# Mutating a minibinder against a DinB-like protein

Target, a DinB-like domain-containing protein from Chloroflexota: MNDIENLMNRLRSSRLKINDLIKNIPDEHIHLPIPNNEEGRNAGRFKTVQEVLYRFIAHEVEHTIHLTKILSALNKDMSEAKMILKELQESRAKLEGIIVTLEDGDLDRKPHSNEWSPRKIIDHLLHTEETFLSDMIIQVIEQKKLMERE

Starting binder, 71 residues: MSLELIKDIIKIRDDIIDFAEKFPKKKKYVVKAAFLALKAYKVLVENVDEEYKEEAEKRVDELEKALEELK

Computed backbone of the complex, before any changes:
Amino acid sequence: MNDIENLMNRLRSSRLKINDLIKNIPDEHIHLPIPNNEEGRNAGRFKTVQEVLYRFIAHEVEHTIHLTKILSALNKDMSEAKMILKELQESRAKLEGIIVTLEDGDLDRKPHSNEWSPRKIIDHLLHTEETFLSDMIIQVIEQKKLMERE
Amino acid sequence: MSLELIKDIIKIRDDIIDFAEKFPKKKKYVVKAAFLALKAYKVLVENVDEEYKEEAEKRVDELEKALEELK
């Protein structure tokens, strides 16, 4: 596993541990005070659970912009494939932002009998990606390798 | 804290404007991300100390205006 893959796995693992904690905070608890932590550099910075949560959103975006700025200053160009991969990852993040708020009991519910459930929508996306898009990309790569052997 | 929040809002606005001027073909990446921070700042400024409220709201408005012009 290379360092990029390791960092990506650590980001995902850290978020998974936090998701259930955040998801289960009742509305009546989001304004609860945070105990004063005088030992840390952040002592007294946040008054409520709500403030911490919104501050973490802003904090992550601040350093996303910071990273983008650094990479652009280093004149790091992206291939078109990497540009598209970036957009695919961002689209997946929007999808996951919706899914992460669901309970298991929501997955098979429908607003109308003629509509798809959340589970069916997600299964369709997975099926299309795993069988159609992946197979097409793999076939193009294999065709290129065969042409290069000659 | 209220003053640190105000400083962060000012800095992100300045960073976005500078980046968009220097890298105009890439500006959409920072502008798109910054709208998410704007949403969070709007909630956070509701909780600032009263003495900083007017300035915090002003800085959020300035950030929003810059993002709308750049999108």
């Amino acid at each position: 596993m290379n360092d990029i893959e390791n960092l990506m796995n650590r980001l995902r693992s850290s978020r998974l541990k936090i998701n259930d904690l955040i998801k289960n905070i009742p509305d009546e608890h989001i304004h609860l005070p945070i105990p004063n932590n005088e030992e840390g550099r952040n002592a007294g910075r946040f008054k409520t659970v709500q403030e911490v949560l919104y501050r973490f959103i802003a904090h992550e975006v601040e350093h996303t912009i910071h990273l983008t700025k650094i990479l652009s200053a280093l004149n790091k160009d992206m291939s078109e494939a990497k540009m598209i991969l970036k957009e695919l990852q961002e689209s997946r993040a929007k999808l996951e932002g919706i899914i992460v708020t669901l309970e298991d009991g929501d997955l098979d519910r429908k607003p109308h009998s003629n509509e798809w459930s959340p589970r069916k929508i997600i299964d369709h996306l997975l099926h299309t990606e795993e069988t159609f898009l992946s197979d097409m990309i793999i076939q193009v790569i294999e065709q290129k390798k065969l042409m290069e052997r000659e | 804290m209220s003053l640190e929040l105000i400083k962060d809002i000012i800095k992100i606005r300045d960073d976005i404007i500078d980046f968009a001027e220097k890298f105009p073909k890439k500006k959409k990446y920072v502008v798109k991300a910054a709208f998410l921070a704007l949403k969070a700042y709007k909630v956070l400024v509701e909780n600032v100390d009263e003495e900083y409220k007017e300035e915090a709201e002003k800085r959020v408005d300035e950030l929003e205006k810059a993002l709308e012009e750049l999108k």

The site is mostly helical. Target Y54, I57, A58, V61, T64, I65 and T68 form a largely nonpolar strip, bordered by charged residues including E51, R55, E62, K69 and E90. A target loop carrying R45 and K47 lies at one end, with S72 and A73 at the other. Binder helix 2 runs along the strip, while helix 1 adds packing and salt bridges beside it.

All structures and binding outcomes here come from computation, not measurement. Each round mutates the reference, meaning the best design so far, and is compared with it.

## Round 1: V30L/Y41W/L44I

V30L/Y41W/L44I comes out far behind in the prediction. In the reference, binder V30 rests on target I65 and T68, binder Y41 hydrogen-bonds to target E62, and binder L44 lies against target E51, Y54 and R55. The variant cannot be placed reliably, but larger or differently branched side chains may disturb the fit of helix 2.

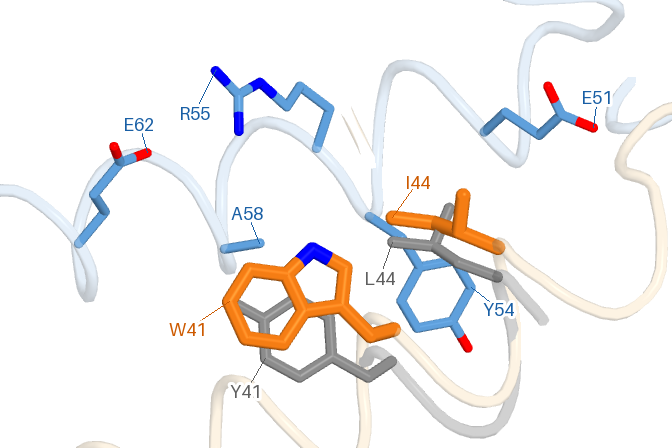
Binder L44I and Y41W, with old side chains in gray and new ones in orange, beside target E51, Y54, R55, A58 and E62 in blue. In every panel, a dashed line is a polar contact in that particular model; only those that persist from model to model count as bonds in the text.

## Round 2: M1R/E4R/A33T

M1R/E4R/A33T leaves computed binding about level and is not kept. Binder R1 hydrogen-bonds to the backbone of target G44, and binder T33 packs against target V61, which alanine only grazes. However, binder R4 turns a salt bridge with target R45 into a like-charge pairing, and binder K32 loses its salt bridges. Gains and losses may cancel.

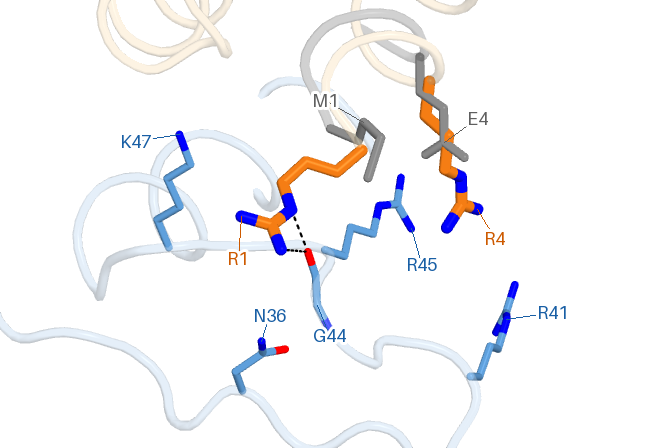
Binder M1R and E4R with target G44, R45 and K47.

## Round 3: F23Y/A34G/L36R

F23Y/A34G/L36R is predicted to impair binding. In the reference, binder F23 leans on target S72, while binder A34 and L36 only brush the strip around target V61. No dependable pose emerges to explain the loss, although glycine could destabilize helix 2.

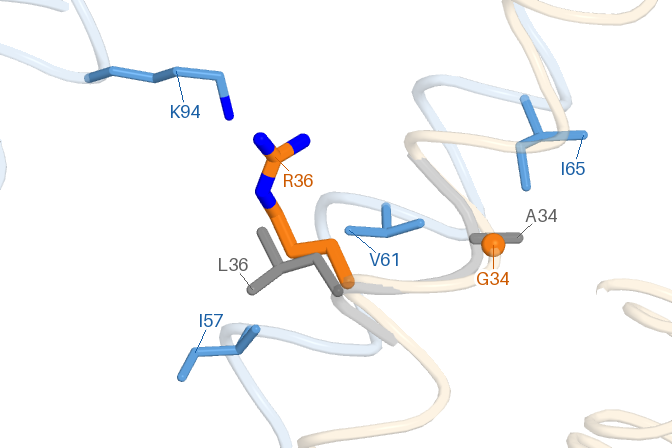
Binder L36R and A34G, overlaid on the reference pose, with target I57, V61, I65 and K94.

## Round 4: E4Q/K26R/D49P

With E4Q/K26R/D49P, predicted affinity is essentially unchanged, and the reference stays. Binder R26 turns a glancing contact into hydrogen bonds with target S72 and the K76 backbone, plus a salt bridge with target D77. The other mutations give up salt bridges to target R45 and K47, plausibly offsetting that gain.

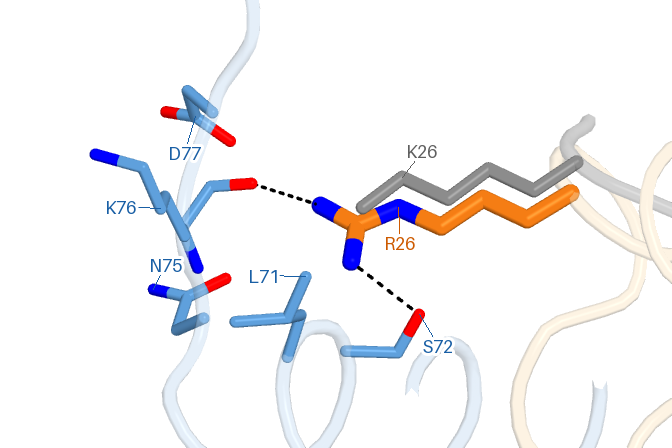
Binder K26R with target S72, K76 and D77.

## Round 5: K26L/V43L

Computed binding goes down sharply with K26L/V43L. In the reference, binder K26 lies loosely beside target S72, K76 and D77, and binder V43 sits against target Y54. The variant's placement is uncertain. Leucine may suit the polar edge poorly, or fit the tyrosine less well than valine does.

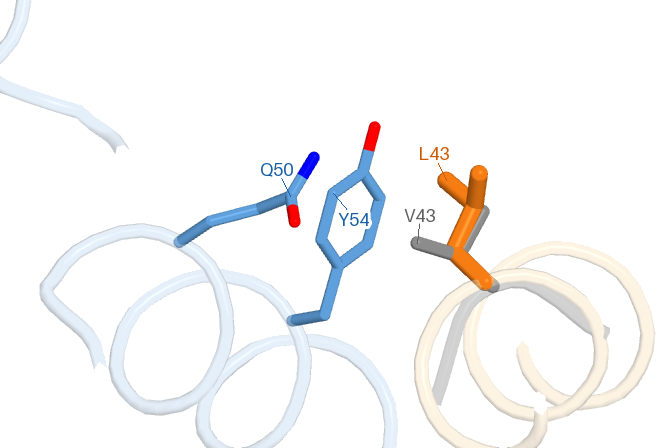
Binder V43L with target Q50 and Y54.

## Round 6: V30I/L36V/L44F

V30I/L36V/L44F is inferior by the score. As in round 1, it changes both binder V30, on target I65 and T68, and binder L44, beside target Y54, and yields no trustworthy complex. These packed positions may have little spare room, though neither is tested alone.

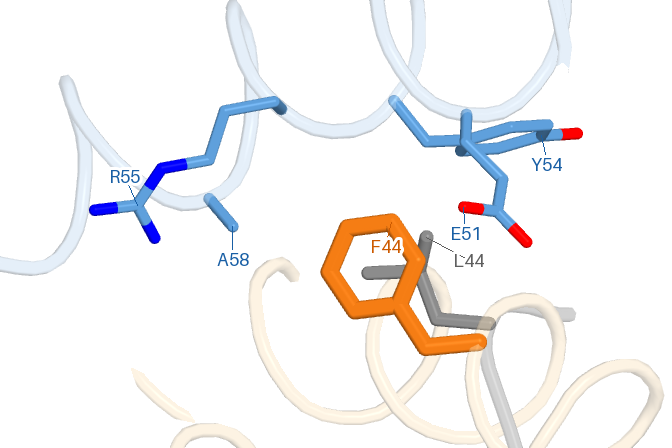
Binder L44F with target E51, Y54, R55 and A58.

## Round 7: Y41H/L44I

Predicted affinity decreases with Y41H/L44I. The new contacts cannot be assigned reliably. Histidine may be too short to reproduce the hydrogen bond from binder Y41 to target E62, and isoleucine, branching nearer the backbone, may fit target Y54 less well than leucine.

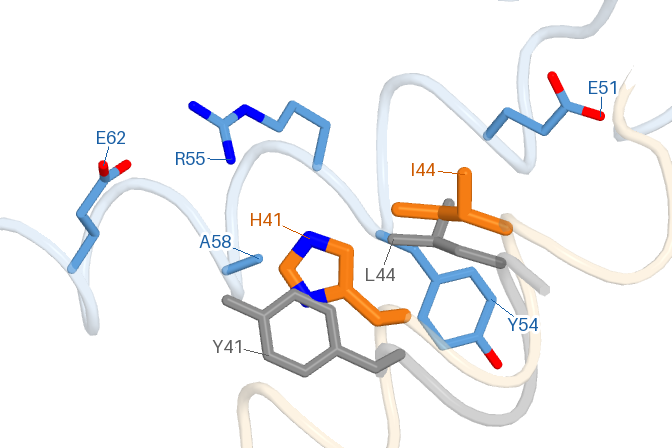
Binder L44I and Y41H with target Y54, A58 and E62.

## Round 8: D15F/I16E

D15F/I16E is predicted to impair binding severely. It removes the acid that pairs binder D15 with target K69 and introduces a charge where binder I16 covers target I65. Burying glutamate against a nonpolar surface is a likely cost, though there is no reliable pose to confirm it.

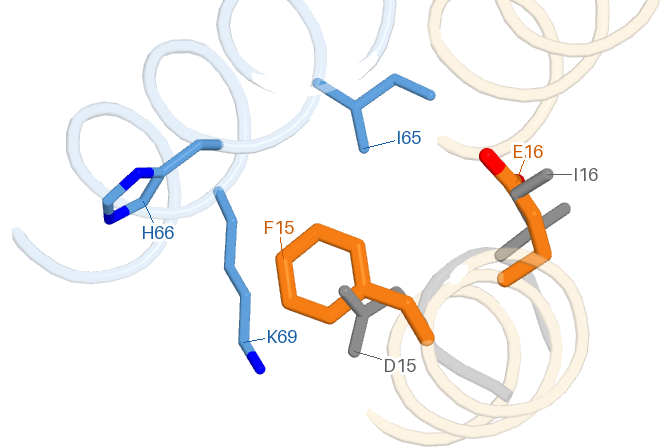
Binder D15F and I16E with target I65, H66 and K69.

## Round 9: D8K/A33L/N47L

D8K/A33L/N47L comes out ahead in the prediction and becomes the reference. Binder D8 pairs with target R55 but sits near the like charge of target E62; lysine gives up that bridge and lies against the glutamate. Binder L33 reaches target T64 and I65, which alanine does not. Binder L47 trades a hydrogen bond to target Q50 for packing against target Q50 and E51. Better charge matching and wider nonpolar contact may both contribute.

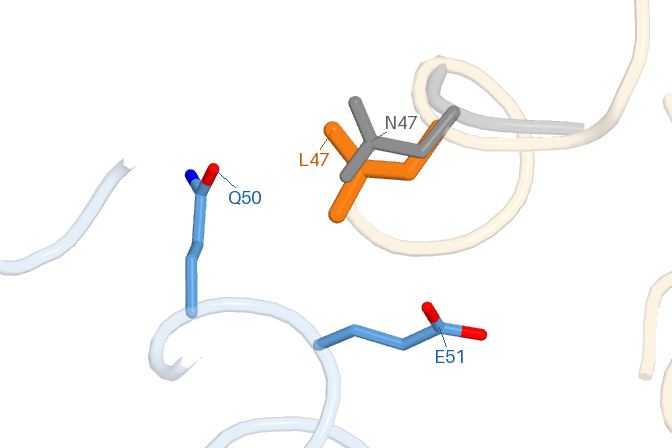
Binder N47L with target Q50 and E51.

## Round 10: K8Q/Y29F/Y41N/V43T

Computed binding goes down with K8Q/Y29F/Y41N/V43T. Binder F29 keeps its packing but lacks the hydroxyl that bonds to target E90. Binder N41 loses the bond to target E62 and scarcely reaches target A58. These losses may outweigh a new hydrogen bond from binder Q8 to target R55, while binder T43 stays on target Y54.

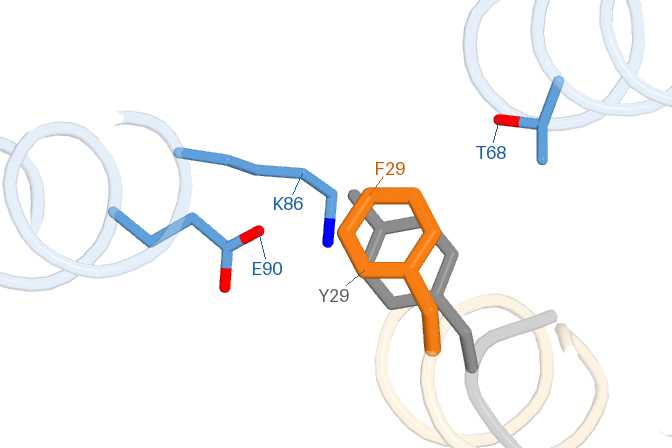
Binder Y29F with target T68, K86 and E90.

## Round 11: L5F/Y41R

L5F/Y41R comes out behind in the prediction. Binder R41 still meets target A58 and replaces the hydrogen bond to target E62 with a salt bridge, so the contacts do not explain the decline. Tyrosine's rigid ring may matter, or binder F5, which like the leucine has no lasting target contact, may disturb the fold.

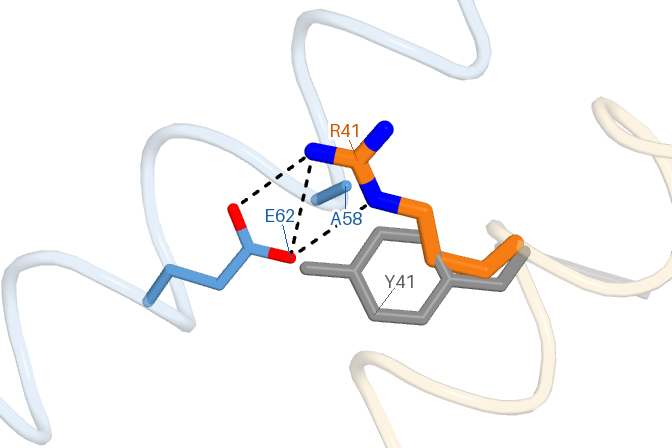
Binder Y41R with target A58 and E62.

## Round 12: M1S/D15E/F23Y/K32R

M1S/D15E/F23Y/K32R is predicted to improve binding and is carried forward. Binder S1 exchanges methionine's packing for a backbone-to-backbone hydrogen bond with target R45. Binder Y23 stays on target S72 and adds a bond to the target A73 backbone. Binder R32 forms salt bridges with target E87 and E90, whereas lysine sits near the like charge of target K94. Binder position 15 remains marginal. The new polar links plausibly help, though none is isolated.

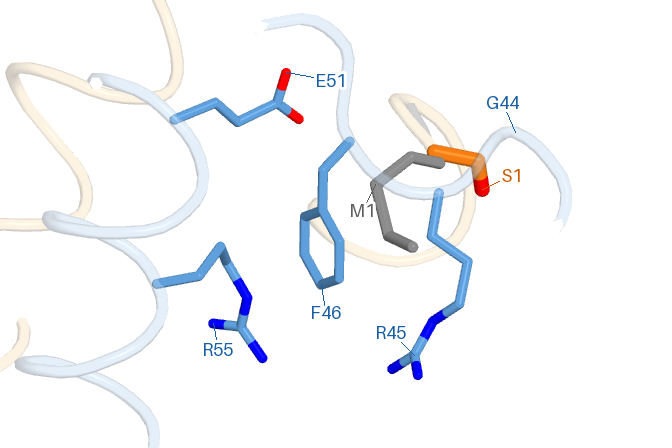
Binder M1S with target R45, F46 and R55.

## Round 13: S1Y/K26S

S1Y/K26S is inferior to the reference by the score. Binder Y1 lies against target K47 and loses the backbone bond to target R45, while binder S26 preserves a hydrogen bond to target S72. That points tentatively to the bulkier N-terminus.

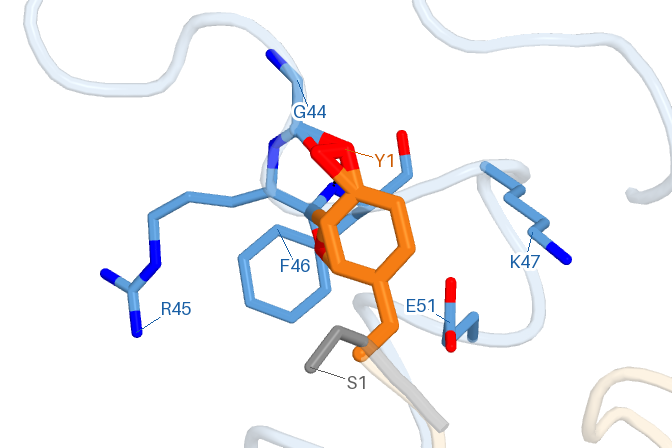
Binder S1Y with target R45, F46 and K47.

## Round 14: S2D/L36R

Predicted affinity increases with S2D/L36R, making it the reference. Serine at binder position 2 has no stable partner, but aspartate forms a salt bridge with target K47, despite the nearby acid of target E51. Binder R36 packs against target V61 as leucine does, so the bridge is the more visible explanation. With F23Y and L36R both now accepted, A34G becomes the main suspect in round 3, although the background differs.

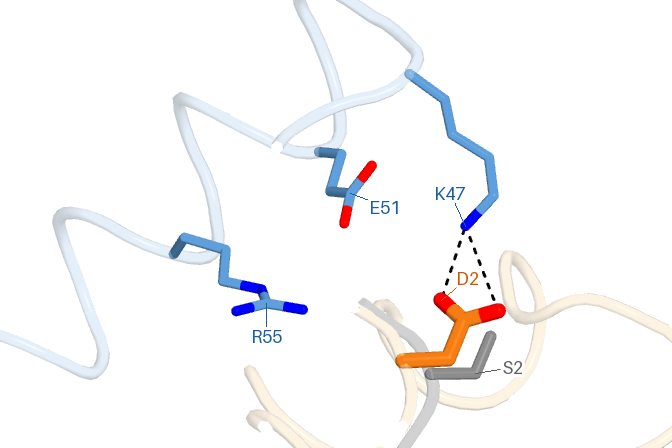
Binder S2D with target K47, E51 and R55.

## Round 15: E15L/K26G/L47R

E15L/K26G/L47R falls far behind in the prediction. Binder R47 abandons leucine's packing on target Q50 and E51 for a hydrogen bond to target H31, and binder G26 loses the bond to target S72. Binder L15 gains contact with target I65, but the pose shifts and binder K8 loses its bridge to target E62. The cost seems spread across the interface.

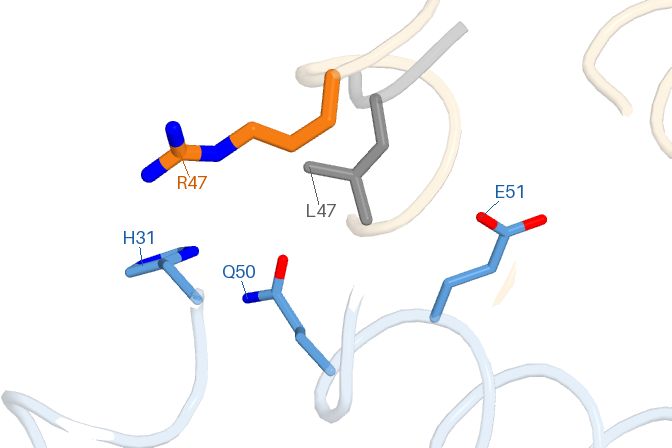
Binder L47R with target H31, Q50 and E51.

## Round 16: S1K/I12W

Computed binding goes down steeply with S1K/I12W. Binder K1 touches target R45 without serine's backbone bonds, and binder D2 and E4 lose their bridges to target K47 and R45. Binder W12 keeps contact with target I65 and extends to target E62. Added positive charge may unsettle the basic loop, or tryptophan may displace helix 1.

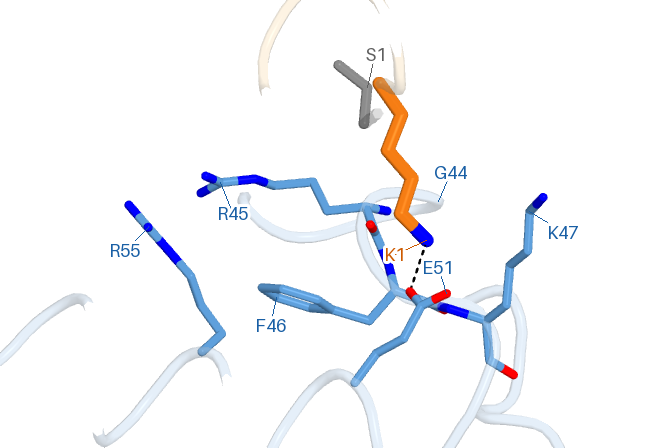
Binder S1K with target R45, K47 and R55.

## Round 17: S1I/L33W

S1I/L33W is far inferior by the score. It alters binder S1, bonded to target R45 and R55, and binder L33, seated on target T64 and I65. No convincing pose results, so crowding at either position is only a possibility.

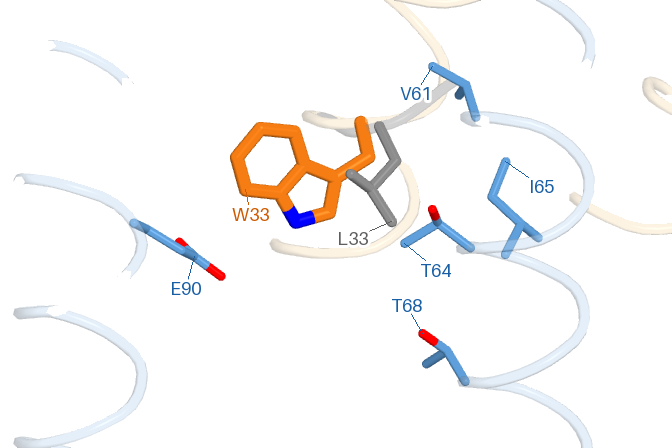
Binder L33W, overlaid on the reference pose, with target V61, T64, I65 and T68.

## Round 18: F19V/K26E/K65E

F19V/K26E/K65E roughly ties in the prediction and is not adopted. Binder V19 keeps only target K69 of phenylalanine's partners, and binder E26 trades the bond to target S72 for packing against target T68. A new salt bridge from binder E15 to target K69 may compensate. Binder position 65, on helix 3, makes no persistent target contact in either form.

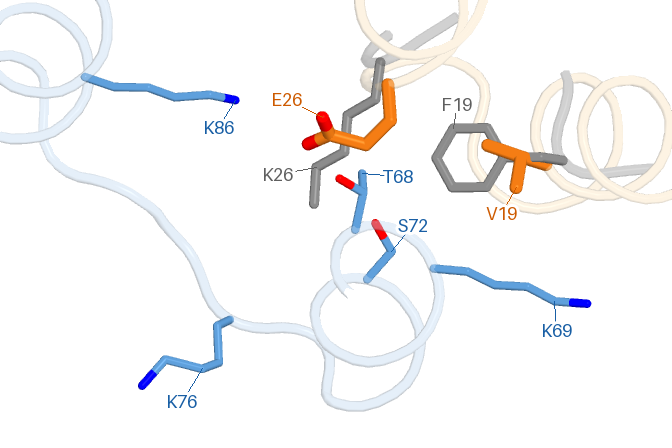
Binder F19V and K26E with target T68, K69 and S72.

## The final design

The best design is the round 14 reference, which comes out far ahead of the start in the prediction and has a confidently modelled interface. It carries M1S/S2D/D8K/D15E/F23Y/K32R/A33L/L36R/N47L.

Final sequence: SDLELIKKIIKIRDEIIDFAEKYPKKKKYVVRLAFRALKAYKVLVELVDEEYKEEAEKRVDELEKALEELK

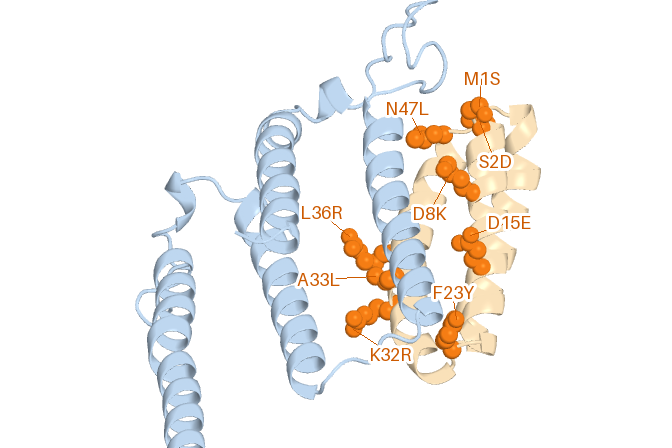
The final complex, with the target in pale blue, the binder in pale orange and side chains that differ from the start as orange spheres.

## What this target wants from a binder

The predictions favor a closely fitted nonpolar face on helix 2. Binder V30 and L33 cover target T64, I65 and T68, binder A37 and A40 sit on target V61 and I57, and binder V43, L44 and L47 cover the stretch from target Q50 to R55. On helix 1, binder I12 and I16 add aliphatic contact with target I65. Binder Y41 offers both a ring for target A58 and a hydroxyl for target E62. Every variant replacing it falls behind, though always with other mutations present.

Around this core, the predictions favor polar groups matched to their neighbors. Acids at binder positions 2, 4 and 49 face target R45 and K47, and a small residue at binder position 1 appears to let the backbone bond to that loop. Bases at binder positions 8 and 32 meet target E62 and E90, while binder Y23 and Y29 hydrogen-bond to the target A73 backbone and target E90. Binder positions 19 and 26 accept some substitutions with little net change.

The predictions argue against extra bulk at binder positions 1, 12, 30, 43 and 44, tryptophan at 33, charge at the packing positions 16 and 47, and glycine within helix 2. These cautions are inferred from combined mutations. A new salt bridge or hydrogen bond does not by itself ensure better predicted binding; the designs that advance add such links while keeping the central packing largely intact.